A phenylalanine that the binder touches from several sides at once is the most distinctive residue of this site. It belongs to 3-hydroxyacyl-ACP dehydratase FabZ from Buchnera aphidicola, an enzyme of fatty acid synthesis, and the binder is a small helical protein of 83 residues.

Target sequence: MYENNIFDLDFIFNALHHRYPFLLVDRIIKFEKDNFIISIKNVTINEYYFQGHFPIKKIVPGILLIESIAQTAGIFLFQNNISQKCAKKYYLSSIHKAQFKKPVIPGDQMIIKVILDQFFKNFYKFNALIKVDNNIVCKSIITCTNF

Starting binder sequence: SPMTLEEMKARLRGAAGGPQEEKVEAVREVLRSLREQLESLSDDDDDLDSAPRVIARRASSVMTELFGDDPEIEALVLDYLAS

Computed backbone of the complex, before any changes:
């Protein structure tokens, strides 16, 4: 069930250890247990990686799109498994597919959808996509696990 | 040939009380069917509840419930998930 009270930065800070400059999720806008999560990352001209990628043409590195997907998956798993007795930390264990369909640039708002496809015990396989202005800019399949 | 969710459940539960070879074979059969169904999905990015995805999640739950403590099944499923 989607709950509108799961948006604030404090929730994200509790769900992830990542911080500036490597926290790449701004807001959670929808969560459905055992199904999916939707997050937002606003891309500004002030992102530190634009100093080097690229001095002439500011484009978000494709690997950081994947990182934003992985952080969103980590938040999903934190919230999905919150009722368990011990908190678990999740990490990206593999990337099976990554397609970069359109550049992401300053001023874009990434809508990040991460869908749980399959799992076994503590291994979770996700199908994910990123949209900007309702156009797909990235698609990926990843696996996350814990210690 | 794709299995229905009910066929998958019956196959997995039927094997759970039997010899290890039957457990492994049942899991391989279900995983093969899940791969076929998931690979057939068109890339309509708004279909969060497509039947193959729902089937895959529910079958995942049953396999974890029945075989989560089985090291051979774990290795088999992890190899599948990694592929």
């Amino acid at each position: 069930m989607y709950e509108n009270n799961i948006f604030d930065l404090d929730f994200i800070f509790n769900a992830l250890h990542h911080r500036y400059p490597f926290l790449l999720v701004d807001r959670i806008i929808k969560f459905e247990k055992d199904n999916f999560i939707i997050s937002i990352k606003n891309v500004t001209i002030n992102e530190y990686y634009f100093q080097g990628h690229f001095p002439i043409k500011k484009i978000v590195p494709g690997i950081l799109l994947i990182e934003s997907i992985a952080q969103t998956a980590g938040i999903f798993l934190f919230q999905n498994n919150i009722s368990q007795k011990c908190a678990k930390k999740y990490y990206l264990s593999s990337i099976h597919k990554a397609q970069f369909k359109k550049p992401v640039i300053p001023g874009d708002q990434m809508i990040i959808k991460v869908i749980l496809d399959q799992f076994f015990k503590n291994f979770y396989k996700f199908n994910a996509l990123i949209k900007v202005d309702n156009n797909i800019v990235c698609k990926s399949i990843i696996t996350c696990t814990n210690f | 040939s794709p299995m229905t969710l009910e066929e998958m459940k019956a196959r997995l539960r039927g094997a759970a009380g039997g010899p290890q070879e039957e457990k492994v074979e049942a899991v391989r059969e279900v995983l093969r069917s899940l791969r076929e169904q998931l690979e057939s999905l068109s890339d309509d990015d708004d279909d969060l509840d497509s039947a193959p995805r729902v089937i895959a999640r529910r079958a995942s739950s049953v396999m974890t419930e029945l075989f989560g403590d089985d090291p051979e099944i774990e290795a088999l499923v992890l190899d599948y998930l990694a592929s």

The phenylalanine is target Phe120. In the starting model, binder residues Met63, Ile73, Glu74 and Val77 all lie against it, and target Phe119 and Phe123 extend the greasy surface. Around these aromatics the target is rich in lysine, with Lys97, Lys101, Lys113, Lys121, Lys125, Lys131 and Lys139, while Glu32, Asp34 and Asp117 supply patches of negative charge. A binder here must therefore satisfy both oily and charged neighbors.

Structures and outcomes alike are computed, resting on a model's own scoring of the interface; nothing has been measured. Each step makes one or two replacements in the template, the best design so far, and is compared with it.

## Step 1: L34M and R53Y

Both replacements lie on helices. Binder Leu34, on helix 2, only grazes target Gln118, whereas binder Arg53, on helix 3, forms a salt bridge with target Asp117. With both changed, predicted binding is reduced, and the template stays as it was. Met34 now rests against Gln118, and Tyr53 touches target Ile115 and Asn127, with a hydrogen bond to Asn127. The likely cost is the charge pairing with Asp117, which tyrosine cannot replace, though the pair of replacements is not separated.

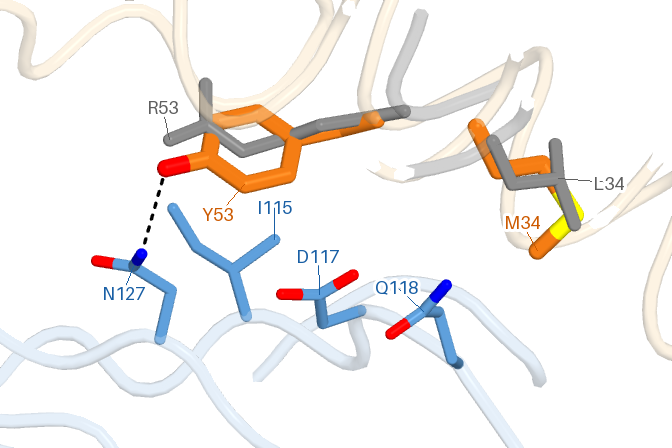
R53Y and L34M near target Ile115, Asp117, Gln118 and Asn127, with the old side chains gray, the new ones orange and the target's residues blue. Throughout, dashed lines are the polar contacts of just the one model drawn; the text goes by what most predictions agree on, which may be fewer bonds.

## Step 2: A56N and S61G

Binder Ala56 and Ser61 both sit on helix 3. Ala56 makes slight contact with target Asp117 and Gln118, and Ser61 with target Phe119. The modelled interface deteriorates, so neither replacement is kept. Asn56 does gain a hydrogen bond to Gln118, and Gly61 still skims Phe119, but elsewhere binder Leu38 loses Gln118, Asp46 loses its salt bridge with Lys113, and Leu48 loses Phe36. One possible reason is that glycine makes the helix more flexible; the contacts alone cannot confirm it.

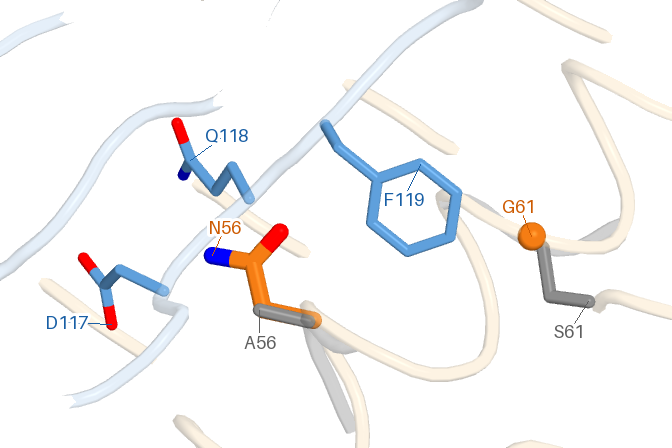
A56N and S61G near target Asp117, Gln118 and Phe119.

## Step 3: D45E and F67L

Binder Asp45 lies in the loop before helix 3 and has no steady contact with the target. Binder Phe67, near the end of helix 3, brushes target Phe120. Together, D45E and F67L are predicted to impair binding, and the template is unchanged. Glu45 still finds no steady partner and Leu67 still only brushes Phe120, while binder Ile73 loses its hold on that same phenylalanine. That loss may matter, but the contacts do not show which replacement causes it.

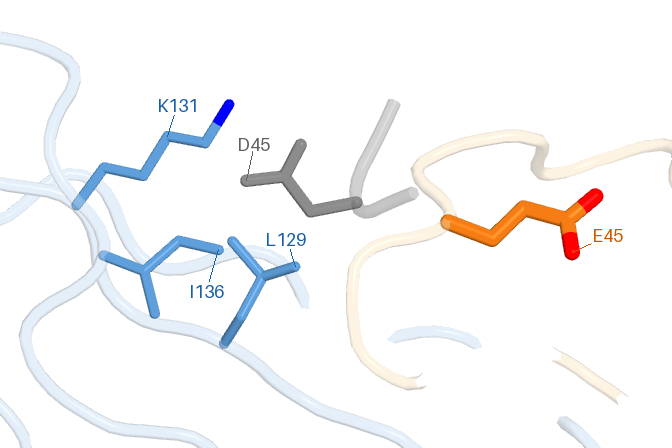
D45E near target Leu129, Lys131 and Ile136.

## Step 4: I73V and L81I

Both positions are on helix 4. Binder Ile73 lies against target Phe120. Binder Leu81 touches target Gln118 and Lys125, and its backbone hydrogen-bonds to His96 and Lys125. Predicted binding is reduced, and the template keeps its isoleucine and leucine. Val73 still reaches Phe120, but Ile81 loses both Gln118 and the backbone hydrogen bond to His96. The different shape of isoleucine probably fits less well at position 81, although the smaller valine at 73 may contribute.

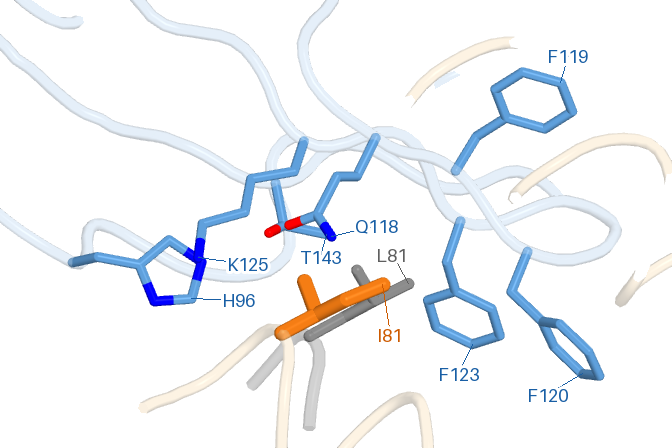
L81I near target His96, Gln118, Phe119, Phe120, Phe123, Lys125 and Thr143.

## Step 5: L48I and R53A

Binder Leu48, in the loop leading to helix 3, rests against target Phe36 and Ile115. Arg53 again starts with its salt bridge to target Asp117. This time the modelled interface deteriorates severely, and both replacements are dropped. The model does not settle on a placement it trusts, so the new contacts cannot be read. Alanine has no charge to offer Asp117, which may explain part of the loss, but L48I is not tested apart from it.

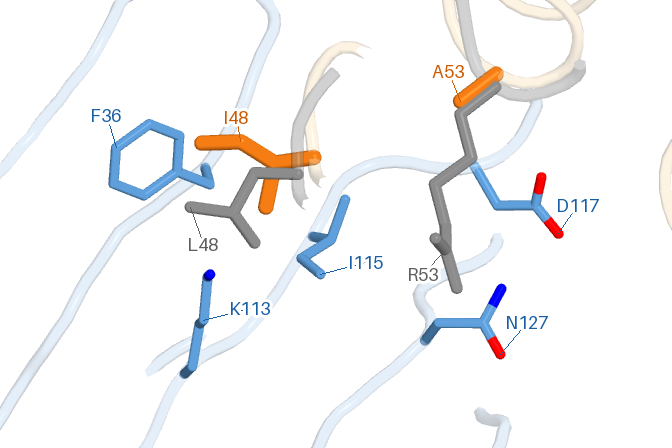
L48I and R53A near target Phe36, Lys113, Ile115, Asp117 and Asn127.

## Step 6: Y80R

Binder Tyr80, near the end of helix 4, lies against target Gln118 and hydrogen-bonds to it. The single replacement Y80R leaves predicted binding essentially unchanged, and the template keeps its tyrosine. Arg80 gives up Gln118 and comes only lightly near target Lys125. Since both carry positive charge, arginine has little to gain there; the tyrosine's contacts, for their part, seem to be worth little in the prediction.

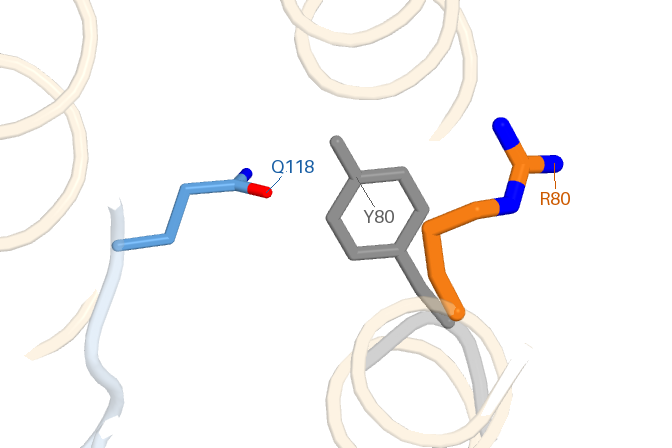
Y80R near target Gln118.

## Step 7: D46V and F67Y

Binder Asp46, a loop residue, forms salt bridges with target Lys113 and Lys131. Phe67 once more starts with a glancing contact to target Phe120. The outcome is level with the template, which is not altered. Val46 trades the salt bridges for contact with target Ile115 and Leu129, and Tyr67 stays at the edge of Phe120. Oily contact at position 46 may make up for the lost charge pairing.

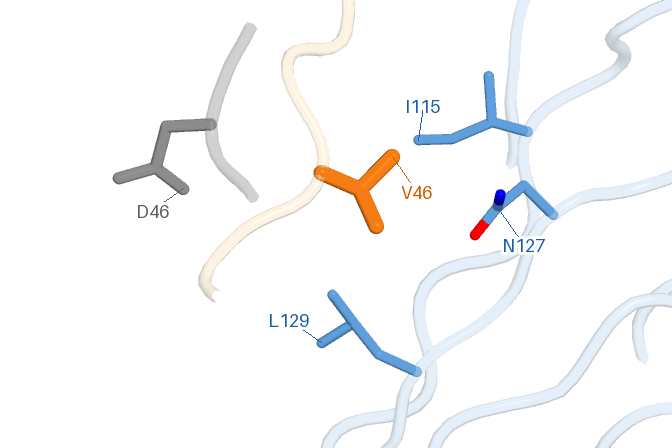
D46V near target Ile115, Asn127 and Leu129, with the old binder laid onto the new pose.

## Step 8: E74Q and V77I

These helix 4 residues share target Phe120. Binder Glu74 also touches target Lys121 and forms a salt bridge with it, while binder Val77 touches Phe120 alone. The pair is predicted to impair binding, so the template stands. Gln74 keeps Phe120 but has only a hydrogen bond to Lys121, Ile77 still meets Phe120, and binder Ile73 loses it. Losing the negative charge opposite Lys121 is one plausible cause; the bulkier Ile77 is another.

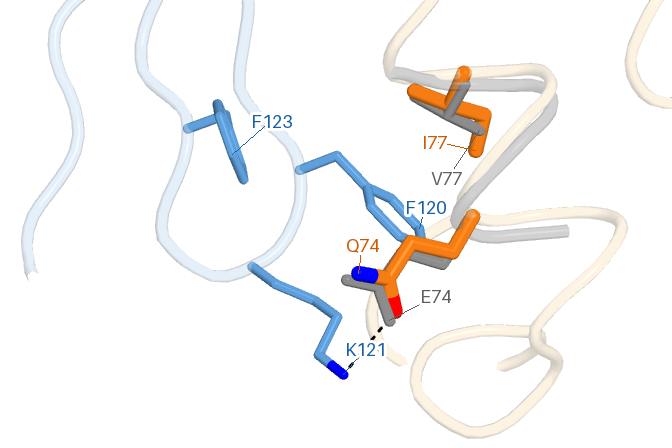
E74Q and V77I near target Phe120, Lys121 and Phe123.

## Step 9: L38F and G68P

Binder Leu38, on helix 2, rests against target Gln118. Binder Gly68, in the loop after helix 3, makes a backbone hydrogen bond to target Lys121. With both replaced, predicted binding is reduced, and neither is carried forward. Phe38 reaches Asp117 as well as Gln118, and Pro68 keeps its bond to Lys121, yet Glu74 no longer lies against that lysine. These contacts do not clearly explain the decline.

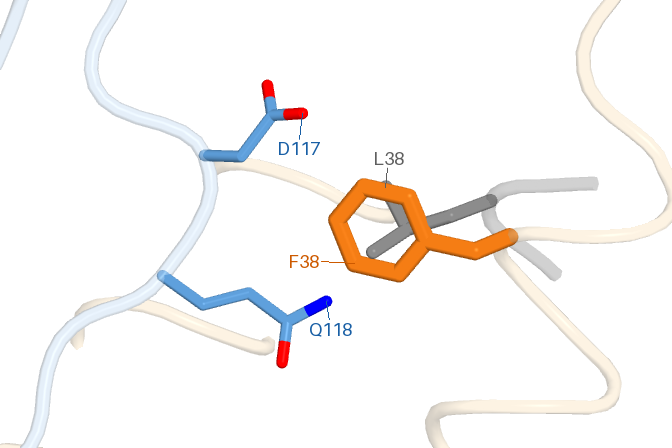
L38F near target Asp117 and Gln118.

## Step 10: D49Y and T64V

Binder Asp49, a loop residue, hydrogen-bonds to target Asn35 but sits close to target Glu32, which has the same charge. Binder Thr64, on helix 3, touches target Lys121 and hydrogen-bonds to its backbone. The modelled interface improves, and both replacements enter the template. Tyr49 now lies against Glu32 with a hydrogen bond to it, and Val64 turns to Phe119 and Phe120. Relief of the charge repulsion and a better oily match are both plausible reasons, but their shares are unknown.

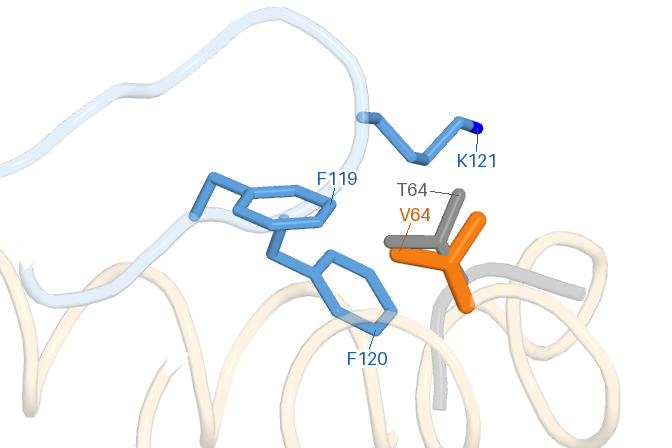
T64V near target Phe119, Phe120 and Lys121.

## Step 11: S42P and Y80H

Binder Ser42, in the long acidic loop, has no steady contact with the target. Tyr80 still rests against target Gln118 and hydrogen-bonds to it. Predicted binding is improved, and the template takes up Pro42 and His80. His80 keeps the hydrogen bond but not the broader contact, and Pro42 touches nothing steadily. Nearby, binder Asp43 replaces Asp44 as the salt-bridge partner of target Lys101, and Arg53 gains contact with Asn127. Proline may stiffen the loop, but the gain belongs to the pair.

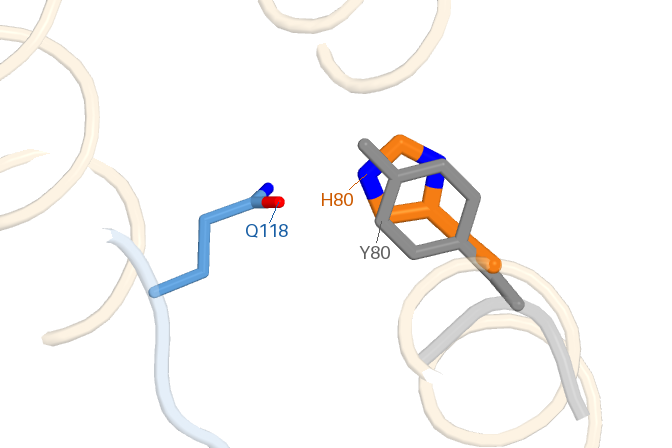
Y80H near target Gln118.

## Step 12: L48M and S60T

Leu48 still sits against target Phe36 and Ile115. Binder Ser60, on helix 3, touches target Phe119 and hydrogen-bonds to its backbone. Here predicted binding is greatly reduced, and the template is left alone. Met48 reaches target Ile38 in addition to its old partners, but Thr60 loses the hydrogen bond, Arg57 loses a backbone bond to Asp117, and Val64 loses Phe119. Threonine's extra bulk may disturb this helix, though L48M cannot be cleared.

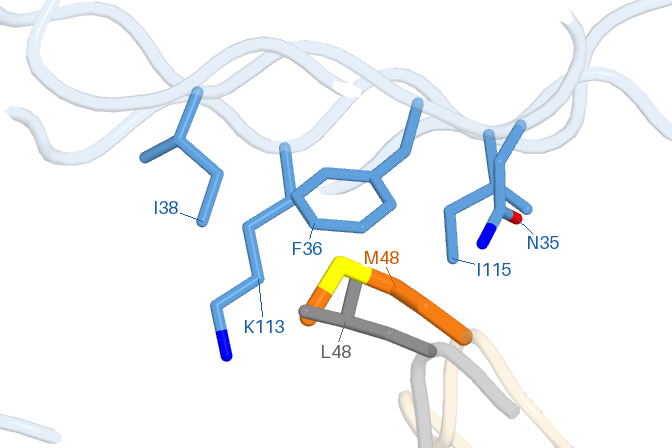
L48M near target Asn35, Phe36, Ile38, Lys113 and Ile115.

## Step 13: S61K and F67H

Binder Ser61 and Phe67 both sit at the margin of helix 3's contacts, grazing target Phe119 and Phe120 respectively. Predicted binding is unchanged to any meaningful degree, and the template keeps both residues. Lys61 comes slightly near target Asp34 as well as Phe119, and His67 still skims Phe120. Contacts this light probably leave little to win or lose.

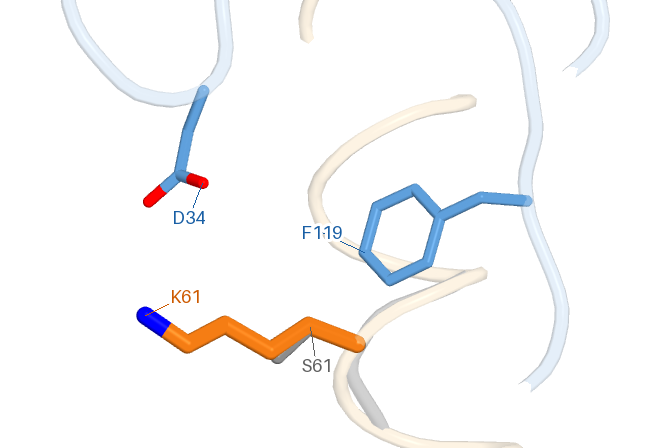
S61K near target Asp34 and Phe119.

## Step 14: E74D and V77I

Glu74 touches target Phe120 and pairs with Lys121; Val77 also lies against Phe120. The modelled interface deteriorates, and the template keeps glutamate and valine. Asp74 retains the salt bridge and Phe120, Ile77 retains Phe120, and binder Leu78 and Leu81 even gain contact with it. Loss of charge cannot be the reason here. The shorter aspartate or the larger isoleucine may spoil the fit, but the contacts do not say which.

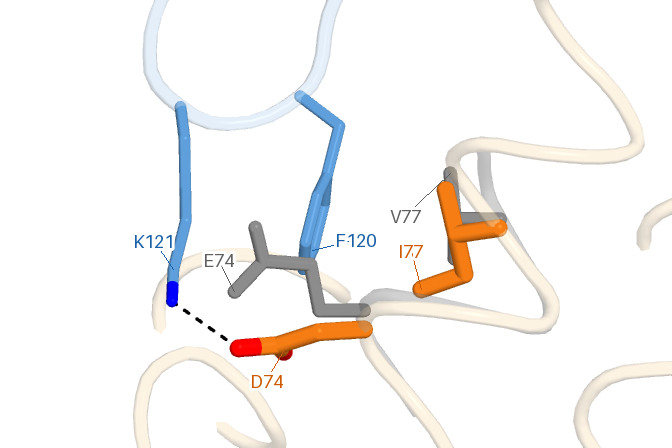
E74D and V77I near target Phe120 and Lys121.

## Step 15: L48P

Leu48 is replaced alone, starting from its contacts with target Phe36 and Ile115. The replacement is predicted to improve binding, and Pro48 joins the template. It keeps both partners and adds target Lys113, while neighboring Asp46 gains Leu129. Proline's rigidity may help hold the loop in place, and since nothing else changes, the gain can be credited to this replacement.

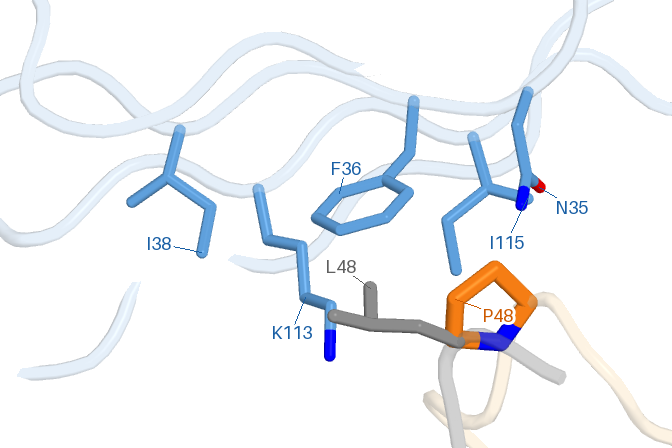
L48P near target Asn35, Phe36, Ile38, Lys113 and Ile115.

## Step 16: D43E and D46Y

Two loop acids change. Binder Asp43 forms salt bridges with target Lys97, Lys101 and Lys139, plus a backbone hydrogen bond to Lys139. Asp46 pairs with Lys113 and Lys131, touches Leu129, and has a backbone hydrogen bond to Lys113. Predicted binding holds steady, and the template keeps both aspartates. Glu43 retains only Lys97, while Tyr46 keeps its backbone bond and spreads over Ile115, Ala128, Leu129 and Lys139. The tyrosine's broad contact may offset the lost charge pairs.

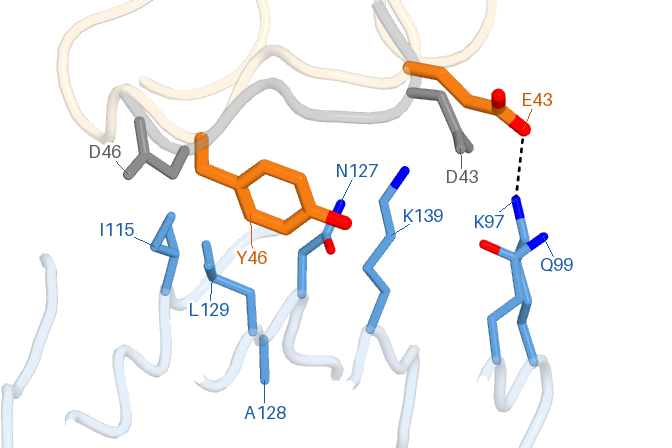
D46Y and D43E near target Lys97, Gln99, Ile115, Asn127, Ala128, Leu129 and Lys139.

## Step 17: D43P and S83V

Asp43 starts with the same lysine partners, and binder Ser83, at the chain's end, makes a backbone hydrogen bond to target Lys125. The result is on a par with the template, which remains as it is. Pro43 keeps only the backbone bond to Lys139, and Val83 merely grazes His96 and Lys125. Meanwhile binder Asp44 forms salt bridges with Lys101 and Lys139, so a neighboring acid probably covers for the missing charge.

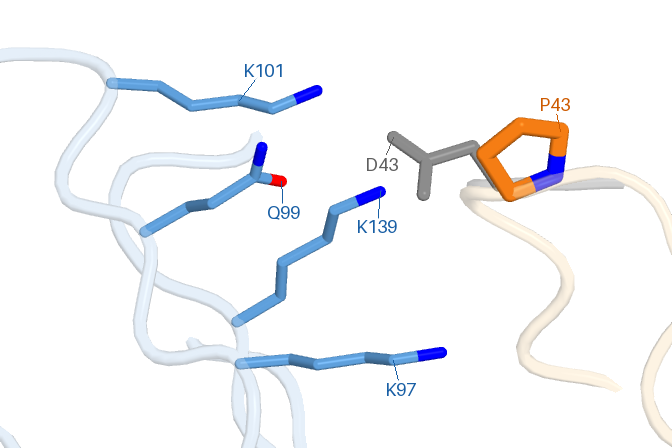
D43P near target Lys97, Gln99, Lys101 and Lys139.

## The resulting design

The best design is the template from step 15, carrying S42P, L48P, D49Y, T64V and Y80H. Its predicted binding is greatly improved over the starting design, and the model is confident of the interface.

Final binder sequence: SPMTLEEMKARLRGAAGGPQEEKVEAVREVLRSLREQLESLPDDDDDPYSAPRVIARRASSVMVELFGDDPEIEALVLDHLAS

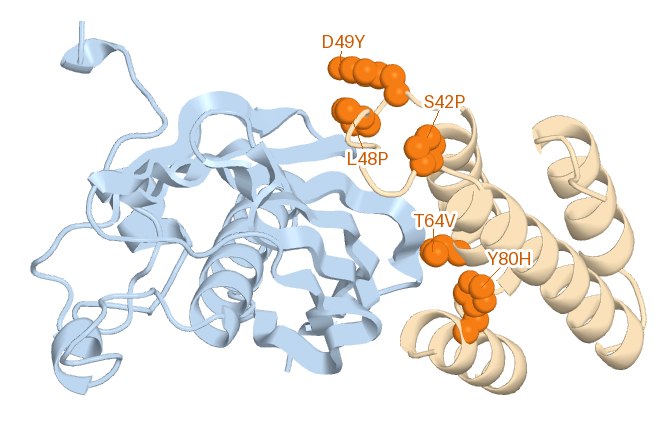
The whole final complex, target pale blue and binder pale orange, with the side chains that differ from the start as orange spheres.

## What this target wants from a binder

The predictions favor an oily face toward Phe119, Phe120 and Phe123, built from Met63, Val64, Val77 and Leu78. Valine is the safer choice at 77, since isoleucine appears in two losing pairs, and Leu81 also seems best kept. Glu74 suits Lys121: neither glutamine nor aspartate does as well, though both are tested only alongside V77I.

Arg53 appears valuable opposite Asp117, as tyrosine and alanine both accompany losses, and Ser60 is best left small. At 49, an uncharged tyrosine is favored over an acid beside Glu32. Position 48 favors proline, the one choice there tested alone; isoleucine and methionine fare badly, but only in company.

The acidic loop facing the lysines is more forgiving. Position 43 accepts aspartate, glutamate or proline while other acids remain nearby, and position 46 accepts either a charge or an oily side chain. Position 80 is tolerant too, with histidine favored only as part of a pair. What the predictions advise against is placing like charges together, altering side chains that already fit the aromatic patch, and assuming that an added contact means stronger predicted binding.